Side-chain swaps in a minibinder against Regulator of sigma D

The starting design is a 66-residue minibinder that rests its first two helices against a helical surface of Regulator of sigma D, from Pseudomonadota.

Target: MMHSTFLSSVKTADRLVQKWLQGSQNLMIALNHLCHLRPFYPENQPLVLESLQEFCQTMVDYVSLGHFVVYEHIVNVIELCQPSQTDIPKDLLKQLLQSTAEALDFNDKYQTNPDLKTLDKDLSSLAEHIAQRLEWEGWLLEIYRSAKAWRYLPAKTA

Starting binder: NLEEDKKFEFFIALRLLKKIKKSSDSKEDEEIKELKENFPKFIKDFAENNGDFDEDELEKLKEVVA

Binder helix 1 lays F8, I12, A13, L16 and L17 along a largely nonpolar stretch of the target that includes F68, L97, A101 and L104, while its R15 and K19 reach the target's acidic D105 and D108. Helix 2 sits near target S64, F68 and V69. All structures and binding effects here are computed, and none has been measured. Each step makes a swap in the working design, meaning the best one so far, and is compared with it.

The first swap is L16F, in helix 1, where the leucine nestles among target S64, H67, F68, T100 and L104. The variant is a poorer predicted binder. It cannot be placed on the target with confidence, and a likely reason is that a rigid aromatic ring needs more room than this enclosed spot offers.

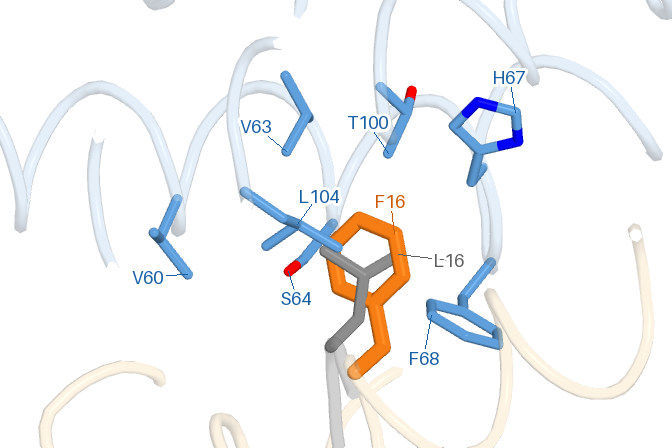
L16F, with the old side chain in gray, the new one in orange and target residues in blue, including S64, H67, F68, T100 and L104. Here and below, any dashes link polar atoms that lie close in one sampled model; the description keeps to bonds found in a majority of the models.

Next, S23T changes a binder loop serine that hydrogen bonds to target Q57. Computed binding stays about level, so the swap is not kept. Threonine makes no lasting contact. Elsewhere, binder K19 loses its hydrogen bond to target Q111, and binder D5 gains a salt bridge to target K94. Either the Q57 bond is worth little or these changes offset one another.

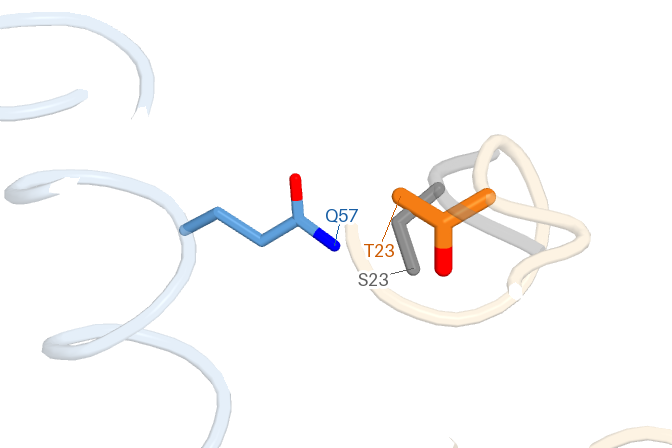
S23T beside target Q57.

I12A shortens a helix 1 isoleucine that lies against target L97, T100, A101 and L104. This is computed to be unfavorable, and no reliable bound arrangement emerges. Alanine suits a helix well, but its methyl group probably leaves too much of that nonpolar patch uncovered.

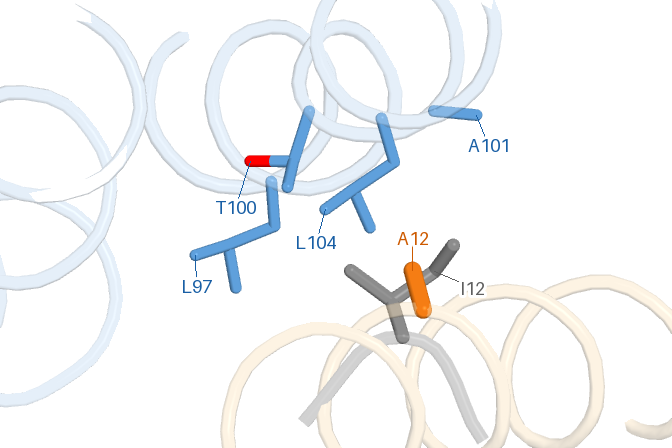
I12A with target L97, T100, A101 and L104.

With K19H, the binder gives up a helix 1 lysine that forms a salt bridge with target D108 and a hydrogen bond with Q111. It ranks about the same, and lysine stays. Histidine hydrogen bonds to target N107 and D108, while binder D5 pairs with target K94 and binder F8 meets target A101. Since histidine is mostly uncharged at neutral pH, polar contacts may be enough here.

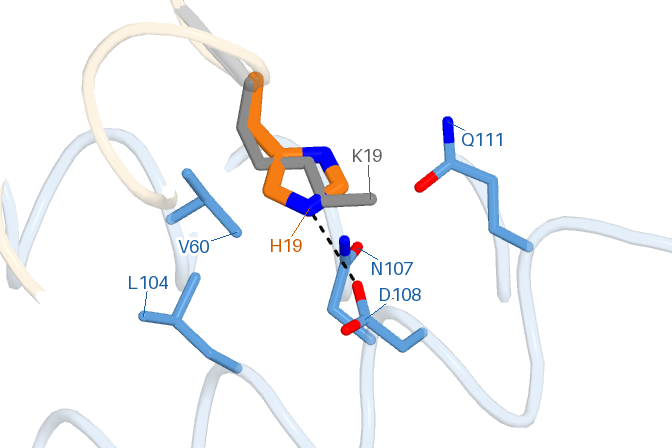
K19H among target V60, L104, N107, D108 and Q111.

I12E puts glutamate in place of the isoleucine facing target L97, T100, A101 and L104. Computed binding goes down, with the binder's placement left uncertain. Burying a carboxylate means stripping away its water, and this patch has no positive charge to compensate. Together with the alanine result, that suggests position 12 needs nonpolar bulk.

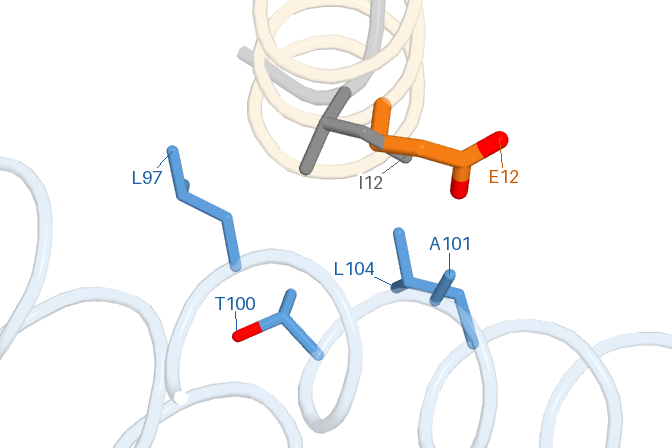
I12E against target L97, T100, A101 and L104.

R15Y replaces the binder's helix 1 arginine, which leans on target L104 and forms salt bridges with D105 and D108. The swap is predicted to diminish binding, and there is no dependable model of the complex. Tyrosine could in principle cover a leucine and donate a hydrogen bond, but it has no charge to offer the aspartates.

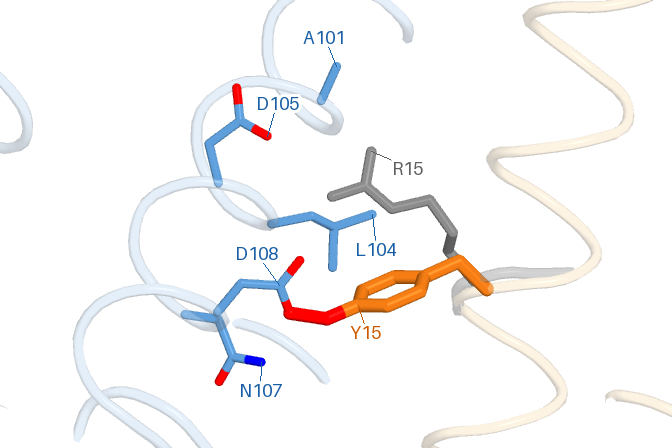
R15Y near target L104, D105, N107 and D108.

R15A trims the same arginine to a methyl group, removing the parts that touch target L104, D105 and D108. It ranks worse. Again the binding position is unresolved, and since alanine is small, crowding by tyrosine's ring is unlikely to be the whole story at this site.

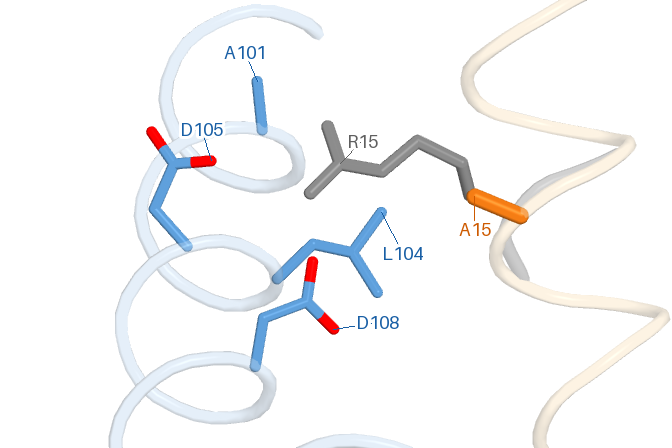
R15A with target A101, L104, D105 and D108.

R15N tries a short amide in place of the arginine that bridges target D105 and D108. The result is a poorer predicted binder with no well-defined fit. Asparagine can donate hydrogen bonds, but it is neutral and may be too short to reach the acids.

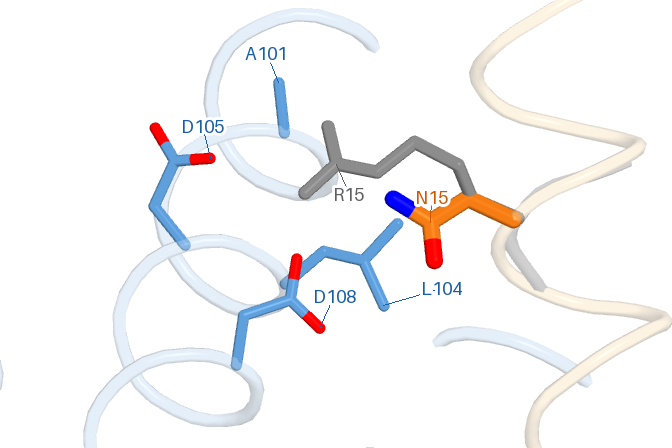
R15N facing target L104, D105 and D108.

R15Q offers a longer amide for the arginine's place beside target L104, D105 and D108. It is computed to be unfavorable, and the model cannot settle how it docks. The extra reach does not help, which points toward positive charge, perhaps along with arginine's particular shape, as the missing feature.

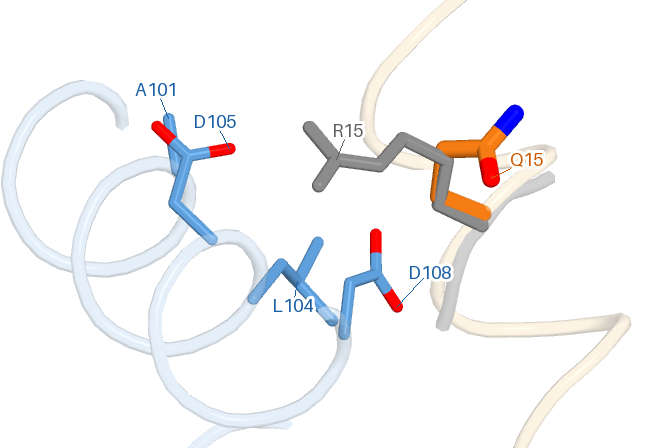
R15Q alongside target L104, D105 and D108.

F39I moves to helix 2, where the phenylalanine has no consistent contact with the target. Computed binding goes up, and this becomes the working design. The isoleucine has no regular target partner at this stage either. Binder K19 gains a hydrogen bond to target N107, and binder L16 loses touch with target S64. These contacts do not clearly explain the gain, though a smaller side chain might change how the binder's helices sit together.

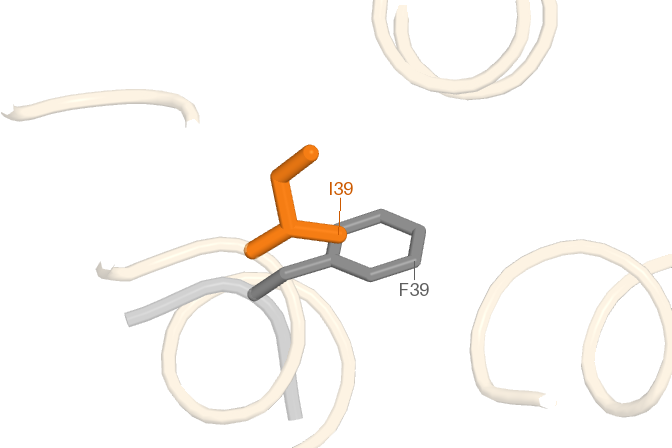
F39I, with no target residue close enough to be drawn.

L17Q exchanges a helix 1 leucine touching target F68 for a polar residue. Predicted binding is essentially unchanged, and the swap is set aside. Glutamine does not hold on to the target, and the helix's other contacts shuffle: binder F8 gains target A101, E9 hydrogen bonds to H67, and L16 regains S64. Meanwhile binder I12 and L16 leave target T100, and L16 also leaves H67. The leucine's contact with F68 appears dispensable.

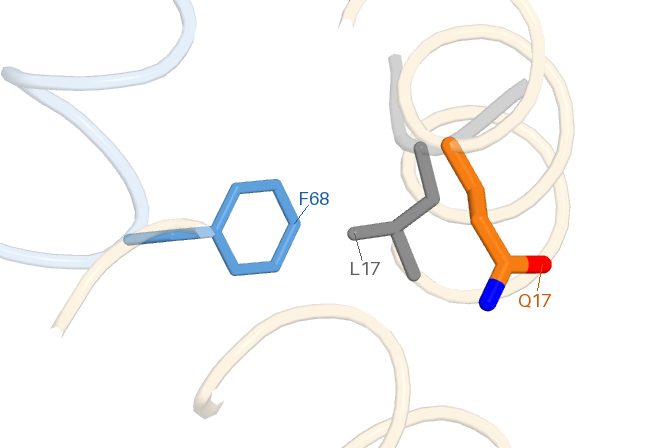
L17Q next to target F68.

R15Y now goes into the design carrying F39I, again replacing the arginine that contacts target L104, D105 and D108. It ranks far worse, with no trustworthy bound structure. Whatever F39I contributes, it does not seem to free the binder from needing those salt bridges.

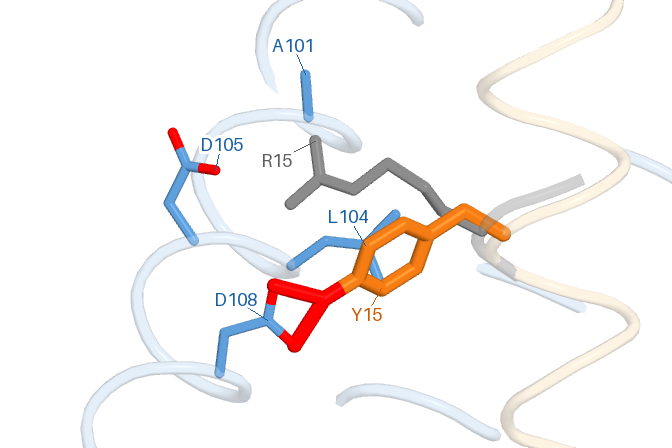
R15Y with target A101, L104, D105 and D108.

E9K reverses the charge of a helix 1 glutamate that rests against target L97. This is predicted to boost binding, so it joins F39I in the working design. Lysine keeps the L97 contact, lies along target F68, hydrogen bonds to the backbone of H67 and forms a salt bridge with E72. It probably suits the spot because its carbon chain can cover nonpolar surface while its tip meets an acid that glutamate would repel. Binder E34 also picks up target V69 and H73, and binder L16 regains target S64, although I12 and L16 lose target T100 and L16 loses H67.

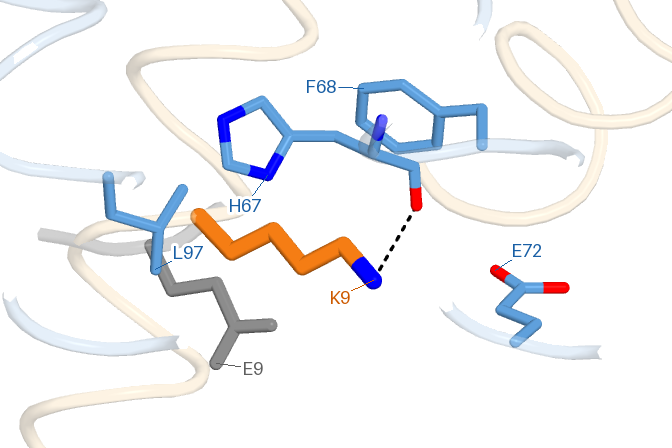
E9K with target H67, F68, E72 and L97.

R15I sets a branched nonpolar side chain where the binder's arginine meets target L104, D105 and D108. Computed binding goes down sharply, and the variant finds no convincing seat on the target. Isoleucine might suit L104, but like every other replacement tried here, it cannot pair with the aspartates by charge.

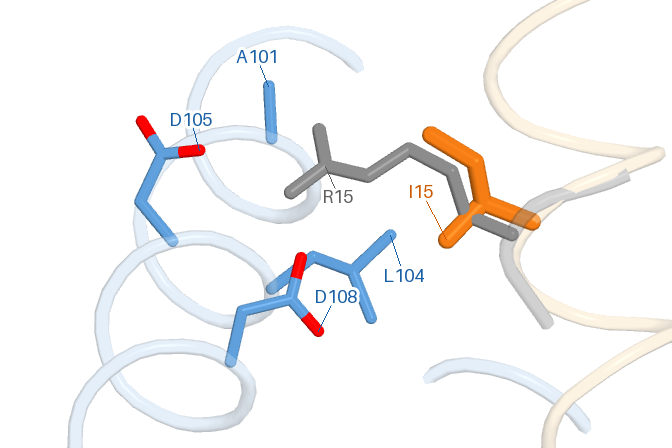
R15I near target L104, D105 and D108.

L35R changes a helix 2 leucine that, in the working design, sits against target S64, L65 and V69. This makes a far poorer predicted binder, whose docking is uncertain. Arginine is long and charged, and it plausibly cannot be accommodated against this close, mostly nonpolar surface.

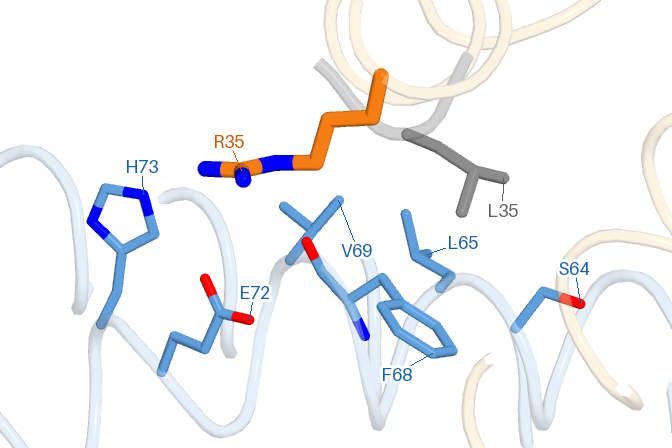
L35R laid onto the earlier design's pose, with target S64, L65, F68, V69, E72 and H73.

E30P replaces a glutamate near the start of helix 2 that forms a salt bridge with the target's own R15. The variant ranks worse. Proline has no persistent target contact, binder K9 loses target F68 and its salt bridge to E72, and binder L16 loses target S64. New contacts from binder D5 to target K94, and from I12 and L16 to target T100, do not make up for it. The lost charge pairs may be responsible, or proline's constrained backbone may shift the helix.

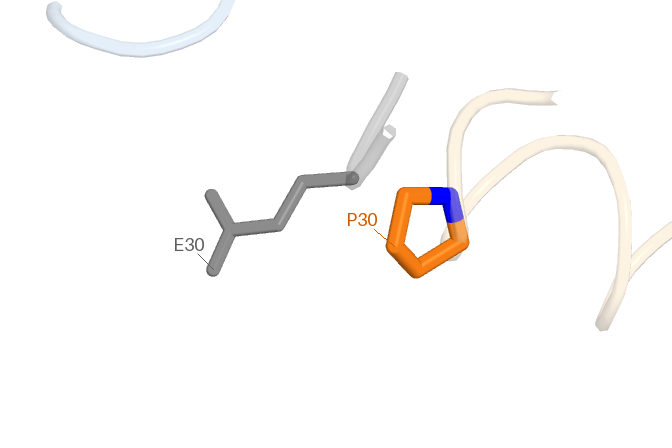
E30P, with the old binder laid onto the new pose and no target residue near enough to be drawn.

I20F enlarges a binder loop residue that only grazes target Q57, V60, D61 and S64. The swap is predicted to diminish binding. Phenylalanine does settle against target S64, so an added contact is no guarantee of improvement. The contacts leave the loss unexplained, though the ring may be awkward for the loop to house.

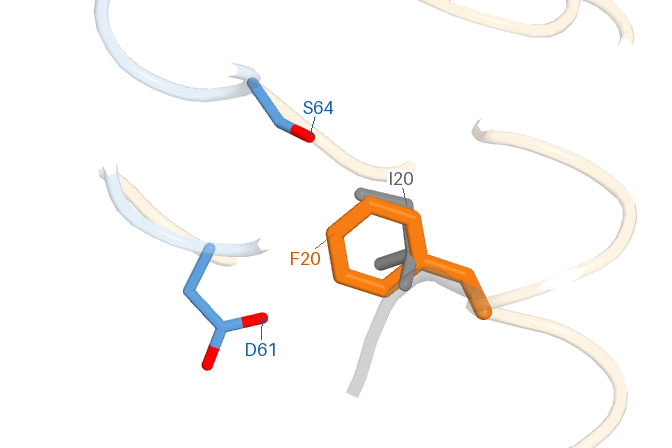
I20F beside target D61 and S64.

L35A shrinks the helix 2 leucine lying against target S64, L65 and V69. It is computed to be favorable and is carried forward. Alanine touches only S64. Binder I32 now reaches target D61 and binder K9 rests against target H67, while the contacts from binder L16 to target S64, E34 to H73 and N38 to F68 disappear. Binder E28 also comes near target D61, a like charge. Given the arginine result, space may be tight at position 35, with a small, helix-friendly residue letting its neighbors seat better.

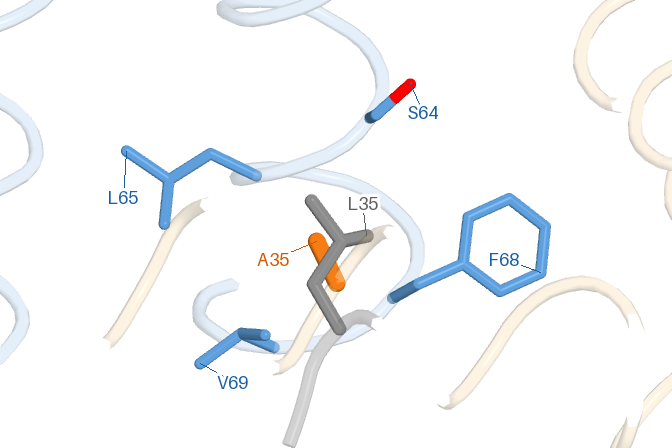
L35A with target S64, L65, F68 and V69.

The best design overall carries E9K, L35A and F39I. It is a far better predicted binder than the start, and its interface is modelled with confidence.

Final binder: NLEEDKKFKFFIALRLLKKIKKSSDSKEDEEIKEAKENIPKFIKDFAENNGDFDEDELEKLKEVVA

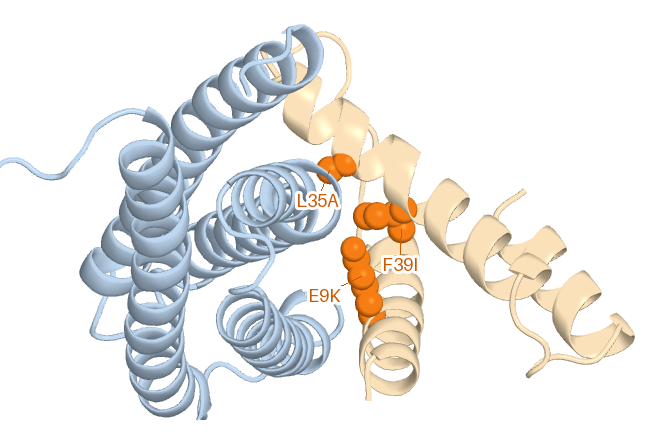
The whole final complex, with the target in pale blue, the binder in pale orange and the side chains that differ from the start as orange spheres.

For this target, the predictions favor a nonpolar face on helix 1 flanked by positive charges. Binder I12 covers target L97, A101 and L104, and L16 meets target F68 and L104, with F8 and A13 lying alongside. Position 12 appears to need a substantial hydrophobic side chain, and position 16 prefers leucine to a phenylalanine ring. Arginine at 15, paired with target D105 and D108, is preferred over every neutral replacement tried, and lysine at 9 suits target E72 and the H67 backbone. Positions 17, 19 and 23 are more forgiving, accepting glutamine, histidine and threonine respectively.

On helix 2, the predictions favor smaller side chains: alanine at 35 against target S64, and isoleucine at 39, which in the final complex joins binder F42 against target F68. Binder E31 and K36 add salt bridges to target R15 and D61. The changes to avoid, by these computations, are a small or acidic residue at 12, loss of the arginine at 15, phenylalanine at 16 or 20, proline at 30 and arginine at 35.